# Substitutions in a minibinder against a DUF1643 protein

The target is a DUF1643 domain-containing protein from Lactobacillales: MNTERSTIVVEMLLNEEKTERYLYKRIWSKAKAPKLACVMTIHPGSTDPNSMDLTTMLIANAINEMGYDGFLGVNLTSKLQQKRKISASDFSEENDSAILEAFNDENVEKIIVAVGSSIKTNKEANTQLKNIIAQLSEERQKMVEVLVGLDGPVHPLTPIARGVGGWRFAKLKV

The starting binder has 72 residues: QFGFESLPLSDAEWERIFDEAYDQGVNPDDVYTGKPSAALRERLLEKLLREAKDPERRRTIEKALREVRAQQ

Structure prediction before any mutation:
């Protein structure tokens, strides 16, 4: 009989009013250079580091099963909730800068776009993602993959993404 | 009680629901776990029903819609 111990550090980068989240960091290793993935979704789920939504749980479990020490979570938009369809006015330099810093983090070895089919069905979201990716070096662009099911991009909540065999990836179509 | 997250929807139907939720500024977590109002859940299922062509899929969605409407 053995005791297994794990310590998890959660950090969030928020605006002063705590109405926007730019970065979610979840690391379950004490290594100085933890092996990280960076995962992008559309909206942040919470500004409370003690709160854990289902999408975050599914991401954490998938990243752990792939052998990573944690992940950096970024979002195409920074507000917890929009009351309308995403448009160009919902993107900000503050959030874009945080995304680029996370994508360029020296410990990040894979960049996963986990936004679901919205990357295909929302032209402004697609254009913004491509603009951000284009700012990366060629080496970093090669690290970018999309979470997919059988018919294209899927969200972590989609049944196939939760199924046996784990996550599947494809290259981002430009 | 019938949970929205337990509906036997296809991957494509779930992605369609998530797209519509994003268009309304709602995170997929809230839609998936049934936190949105019965009115929102009803609208999402009605949209799926209008788009579904397969009789078996239509029957499944109609049953789910009746369950959501009964919850009020």
């Amino acid at each position: 009989m053995n005791t297994e111990r794990s310590t998890i550090v959660v950090e969030m980068l928020l605006n002063e009013e705590k109405t926007e989240r730019y970065l979610y960091k979840r690391i379950w290793s004490k290594a100085k250079a933890p092996k990280l993935a960076c995962v992008m979704t559309i909206h942040p789920g919470s500004t409370d580091p003690n709160s854990m939504d289902l999408t975050t749980m599914l991401i954490a479990n998938a990243i752990n099963e792939m052998g990573y020490d944690g992940f950096l979570g970024v979002n195409l938009t920074s507000k917890l909730q929009q009351k309308r369809k995403i448009s160009a006015s919902d993107f900000s330099e503050e959030n874009d800068s945080a995304i680029l810093e996370a994508f360029n983090d020296e410990n990040v070895e894979k960049i996963i776009v986990a936004v679901g089919s919205s990357i295909k069905t929302n032209k402004e979201a697609n254009t913004q993602l491509k603009n951000i990716i284009a700012q990366l070096s060629e080496e970093r662009q090669k690290m970018v993959e999309v979470l997919v099911g059988l018919d294209g991009p899927v969200h972590p909540l989609t049944p196939i993404a939760r199924g046996v065999g784990g996550w599947r990836f494809a290259k981002l179509k430009v | 009680q019938f949970g929205f997250e337990s509906l036997p929807l296809s991957d494509a139907e779930w992605e369609r629901i998530f797209d519509e939720a994003y268009d309304q500024g709602v995170n997929p977590d809230d839609v998936y776990t049934g936190k949105p109002s019965a009115a929102l859940r009803e609208r999402l299922l009605e949209k799926l029903l209008r788009e579904a062509k397969d009789p078996e899929r239509r029957r499944t969605i109609e049953k789910a819609l009746r369950e959501v409407r009964a919850q009020q």

Binder helix 1 lies against target Ser117, Ser118, Thr121 and the Val154–Ile160 stretch, and reaches Ile42, His43 and Lys85. Helix 2 meets target Asp53–Thr55, His155, Leu157 and Arg162.

Every structure and effect reported here is computed, not measured. Substitutions are all in the binder, and each mutant is compared with its parent, the best design so far.

## 1. Asp23Gln and Gly25Tyr

Asp23 contacts target Lys85, and Gly25 grazes the target's Gln81–Arg84 loop. Predicted affinity falls far below the parent's. No reliable pose emerges, so the cause is uncertain, but tyrosine may crowd the loop while glutamine removes a charge suited to lysine.

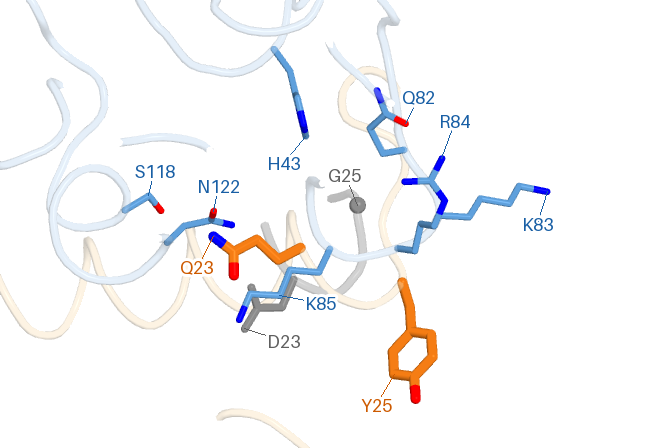
Asp23Gln and Gly25Tyr overlaid on the parent's pose near target Gln82–Lys85, with old side chains gray, new ones orange and target residues blue. Dashes in these pictures mark polar contacts in a single prediction; the description keeps to bonds found in a majority of the models.

## 2. Asp23Glu, Asn27Ser and Pro36Met

Asp23 rests on target Lys85, Asn27 hydrogen-bonds to the backbone of target Pro44, and Pro36 has no lasting contact. The modeled complex is stabilized, and this mutant becomes the parent. Ser27 loses the backbone bond and Met36 stays unengaged, but Glu23 forms a salt bridge with Lys85. The longer acid's reach is a plausible cause, though it is not tested alone.

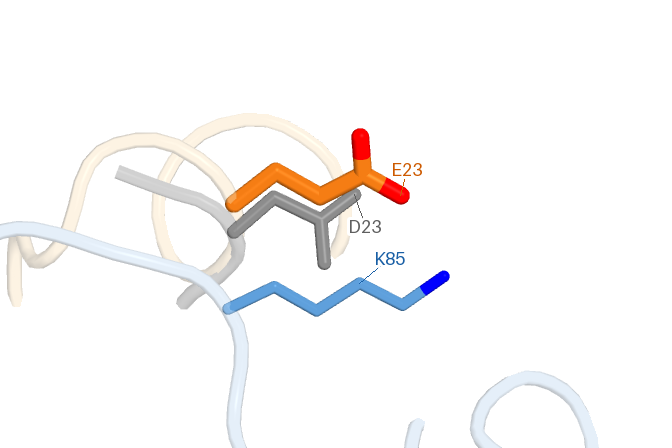
Asp23Glu beside target Lys85.

## 3. Asp11Asn, Glu15His and Tyr32Gln

Asp11 hydrogen-bonds to the backbone of target Ile160, Glu15 to target Ser117, His155 and Thr158, and Tyr32 to target Arg162. Predicted binding worsens sharply, and the binder cannot be placed with confidence. Disruption of the Glu15 network may matter, although any of the substitutions could contribute.

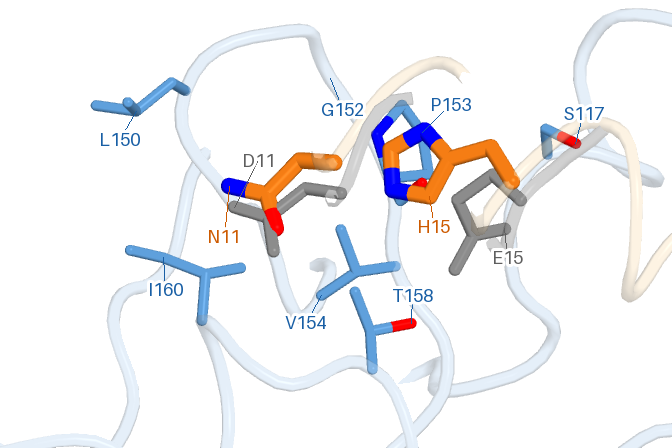
Glu15His and Asp11Asn near target Ser117, Val154, Thr158 and Ile160.

## 4. Tyr32Val and Leu40Glu

Tyr32 lies against target Leu54, Leu157 and Arg162, while Leu40 has no regular target partner. Together, the substitutions appear to favor predicted binding, and both are carried forward. Val32 keeps only Leu157, but binder Asp29 now also meets Leu157, and binder Thr33 meets Leu54. Glu40, on helix 3, gains a salt bridge with target Lys83. The new charge pair, closer seating of helix 2, or both may be responsible.

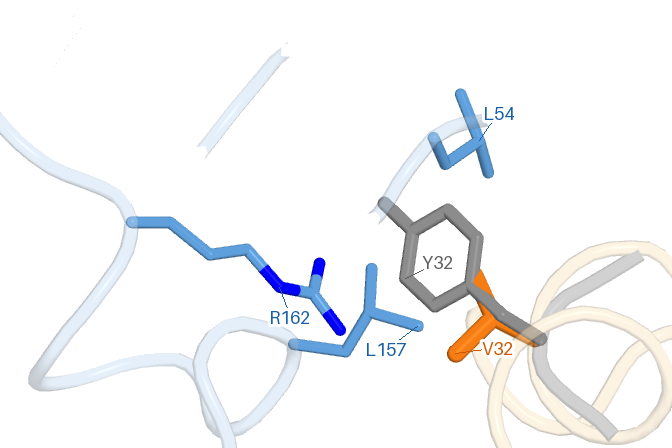
Tyr32Val among target Leu54, Leu157 and Arg162.

## 5. Glu15Asp and Asp30Glu

Glu15 bonds to target Ser117, His155 and Thr158, whereas Asp30 makes no stable contact. Computed affinity stands below the parent's. Asp15 holds only Ser117, presumably being too short to span the site. Glu30 pairs with target Lys83, but binder Glu40 loses that bridge, so one charge pair merely replaces another.

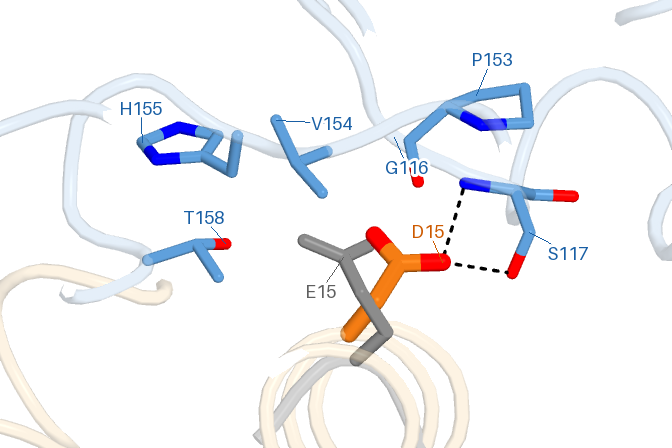
Glu15Asp near target Ser117, His155 and Thr158.

## 6. Glu15Arg and Asp30Gly

The parent again offers the hydrogen-bonded Glu15 and the unengaged Asp30. When this pair is modeled, the complex is strongly destabilized and has no dependable pose. Arginine probably suits a site of hydrogen-bond donors poorly, and glycine may loosen helix 2.

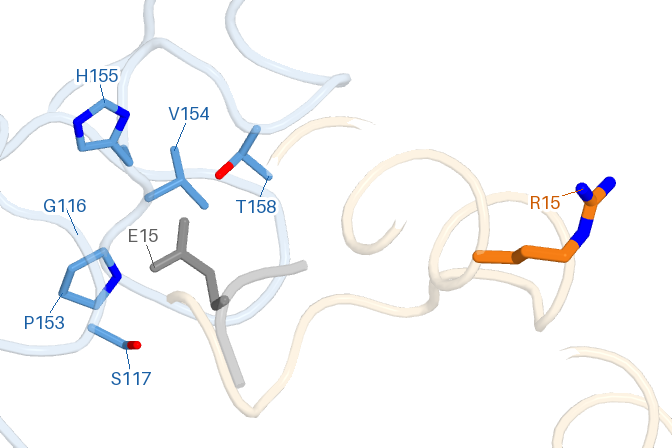
Glu15Arg overlaid on the parent's pose near target Ser117, His155 and Thr158.

## 7. Gly3Asn and Asp19Glu

Loop residue Gly3 has no steady partner, and Asp19 hydrogen-bonds to target Ser117, Ser118 and Thr121. Predicted binding improves, making this the new parent. Glu19 gives up the Ser118 bonds but keeps the others and adds packing against Thr121, while Asn3 remains free. Glutamate may fit the spacing better, but the contacts do not clearly explain the gain.

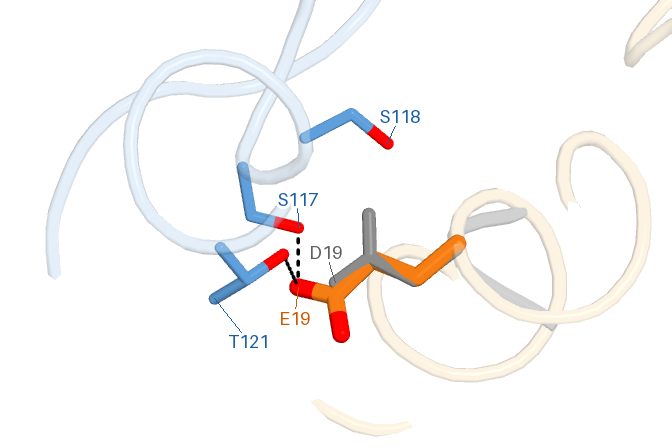
Asp19Glu beside target Ser117, Ser118 and Thr121.

## 8. Ser6Ala and Thr33Asn

Ser6 sits in a loop without lasting target contact, and Thr33 leans on target Leu54. The pair appears neutral for predicted binding, and the parent is retained. Asn33 only brushes Leu54, suggesting that this contact contributes little.

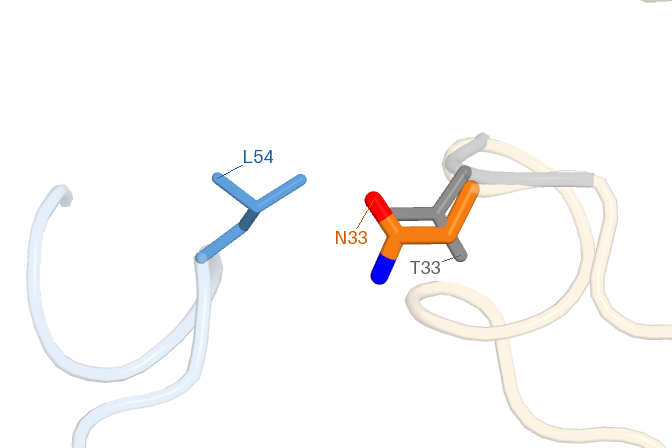
Thr33Asn beside target Leu54.

## 9. Thr33Asn and Ala52Val

Thr33, against target Leu54, now changes with Ala52, a loop residue outside the interface. Expected affinity stands level with that of the parent, which is kept. The Leu54 contact again fades and Val52 adds none, supporting some tolerance at position 33.

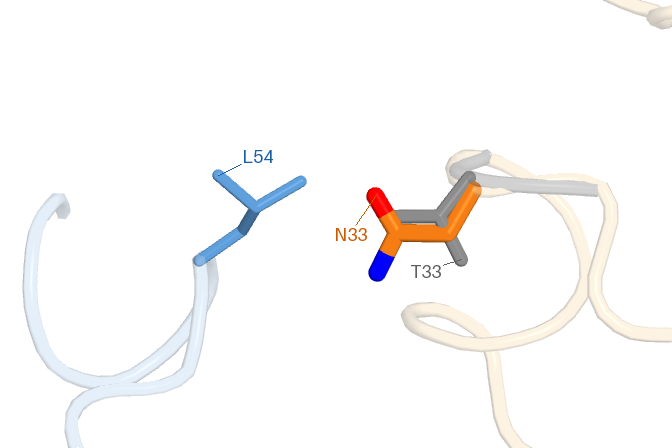
Thr33Asn and target Leu54 in this mutant.

## 10. Glu51Asn and Glu62Arg

Glu51 on helix 3 and Glu62 on helix 4 lack stable target contacts. The modeled complex is essentially unaffected, and neither change is adopted. The new residues are also unengaged, which probably explains why even a charge reversal is tolerated.

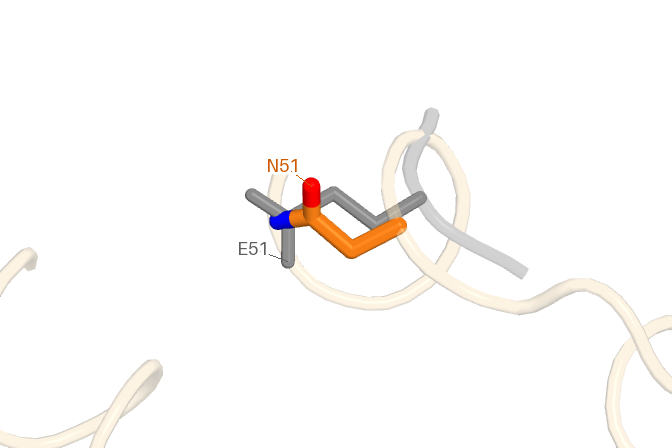
Glu51Asn, with no target residue near enough to draw.

## 11. Gly25His and Val32Tyr

Gly25 skims the target's Gln81–Lys85 loop, and Val32 touches target Leu157. Predicted binding worsens greatly. Yet His25 bonds to the backbone of target Gln82 and Arg84, and Tyr32 recovers target Leu54 and Arg162. These added contacts do not explain the loss. Both mutants replacing Gly25 fare very poorly, hinting that this loop needs glycine's small size or flexibility, though neither isolates it.

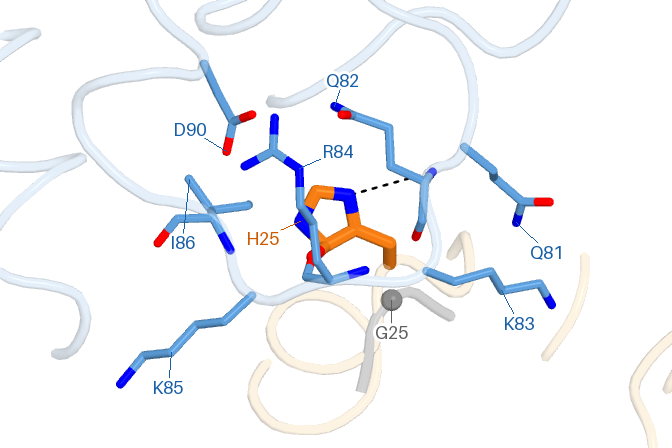
Gly25His beside target Gln81–Ile86.

## 12. Glu5Thr and Pro28Met

In the parent, Glu5 forms a salt bridge with target Arg162, and Pro28 rests on target His155. The pair appears to disfavor binding in the prediction. Thr5 loses the bridge. Met28 keeps His155, but nearby contacts rearrange: binder Phe18 leaves His155, and binder Asp29 loses its bond to target Leu54. Either the missing charge or the loss of proline's rigidity at the start of helix 2 could be responsible.

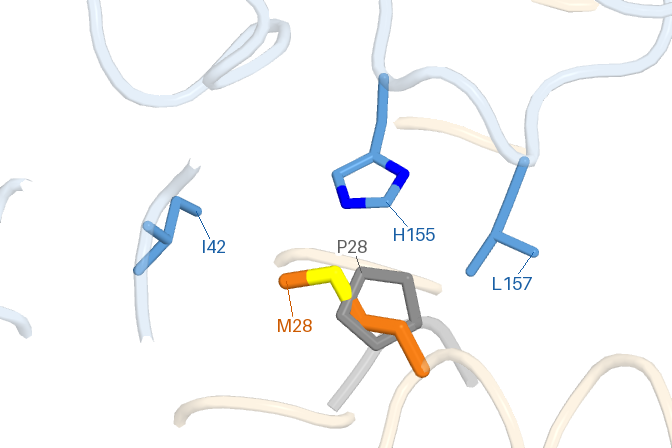
Pro28Met near target Ile42, His155 and Leu157.

## 13. Tyr22Gln and Glu51Asn

Tyr22 lies against target Ile42, His43 and Ser118, while Glu51 is outside the interface. Predicted affinity stays about level, and the parent stands. Gln22 retains only Ile42, and binder Glu19 loses its hydrogen bond to target Thr121. The aromatic ring therefore seems dispensable.

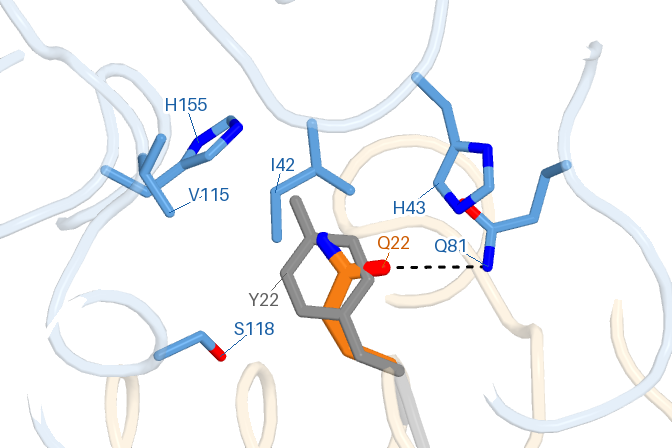
Tyr22Gln near target Ile42, His43 and Ser118.

## 14. Phe18Ile, Glu19Asp and Glu23Asp

Phe18 covers target His155 and Leu157, Glu19 bonds to target Ser117 and Thr121, and Glu23 pairs with target Lys85. The modeled complex is destabilized. Ile18 loses Leu157 and Asp23 loses the salt bridge, although Asp19 regains bonds to target Ser118. Reduced reach along helix 1 is a likely cause, consistent with mutants 2 and 7.

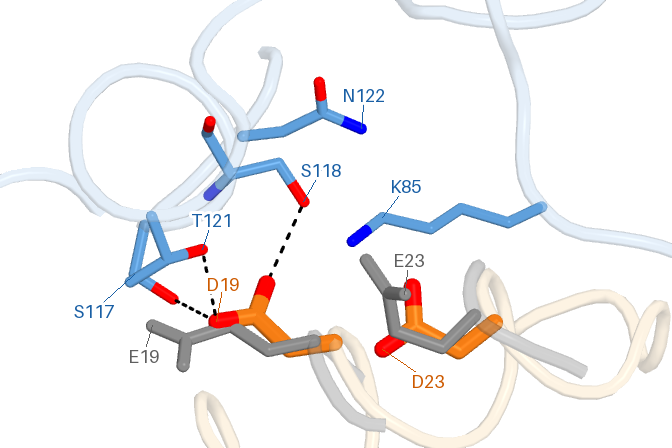
Glu19Asp and Glu23Asp near target Lys85, Ser117, Ser118 and Thr121.

## 15. Phe18Leu and Glu23Ser

Phe18 spans target His155 and Leu157, and Glu23 bridges to target Lys85. Computed binding worsens markedly. Leu18 keeps only His155, and Ser23 touches target Arg84 and Lys85 without a charge pair. Binder Asp11 and Glu19 also lose contacts, suggesting that helix 1 shifts when the ring and the acid are both removed.

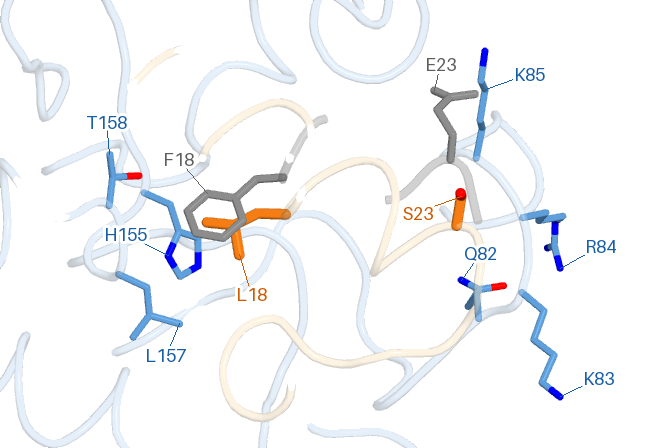
Glu23Ser and Phe18Leu near target Arg84, Lys85, His155 and Leu157.

## 16. Asp11Val and Glu15Ser

Asp11 bonds to the backbone of target Ile160, and Glu15 links target Ser117, His155 and Thr158. Taken together, the substitutions appear to disfavor predicted binding. Val11 makes nonpolar contact with target Leu150 and Ile160, while Ser15 scarcely reaches the target. The new packing apparently cannot replace the lost hydrogen bonds.

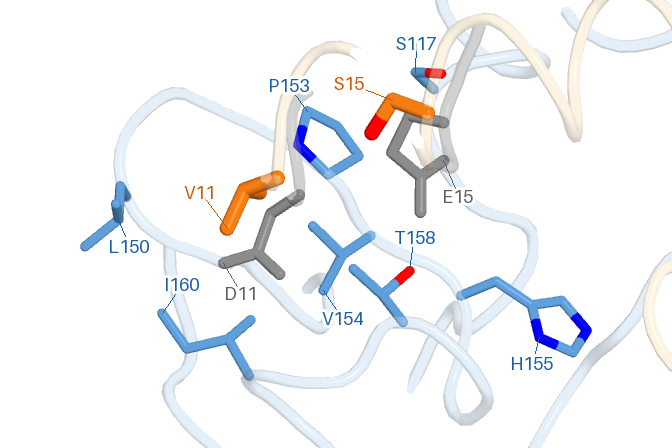
Glu15Ser and Asp11Val near target Ser117, Leu150, His155 and Ile160.

## Final design and target preferences

Mutant 7 is the best overall, with predicted binding far better than at the start. It carries Gly3Asn, Asp19Glu, Asp23Glu, Asn27Ser, Tyr32Val, Pro36Met and Leu40Glu.

Its sequence is: QFNFESLPLSDAEWERIFEEAYEQGVSPDDVVTGKMSAAERERLLEKLLREAKDPERRRTIEKALREVRAQQ

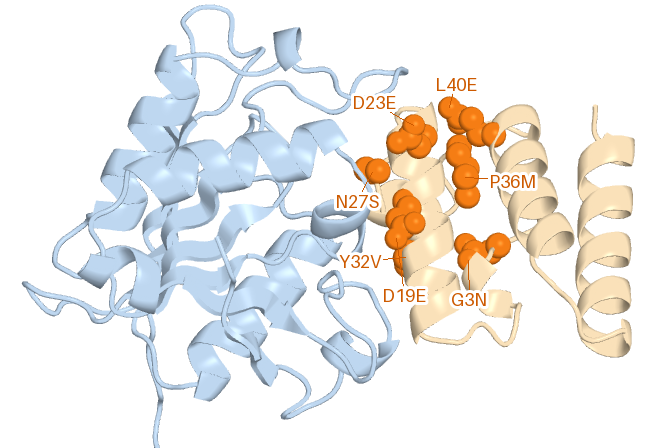
The final complex, with the target pale blue, the binder pale orange and side chains that differ from the start as orange spheres.

Because substitutions always come in groups, individual preferences remain inferences. The predictions favor long acidic side chains on the binder: Glu15 for target Ser117, His155 and Thr158, Glu19 for target Ser117 and Thr121, and Glu23, Glu40 and Glu5 for target Lys85, Lys83 and Arg162, respectively. They also favor keeping binder Asp11 by target Ile160, and an aromatic Phe18 with compact Pro28 and Val32 over target His155 and Leu157.

Binder positions 22 and 33 tolerate polar amides, while Trp14 and Asp29 make contacts whose value is untested. The predictions argue against shortening the interface glutamates or removing their charge, trading Phe18 for an aliphatic residue, and placing a bulky side chain at Gly25, even one that adds contacts.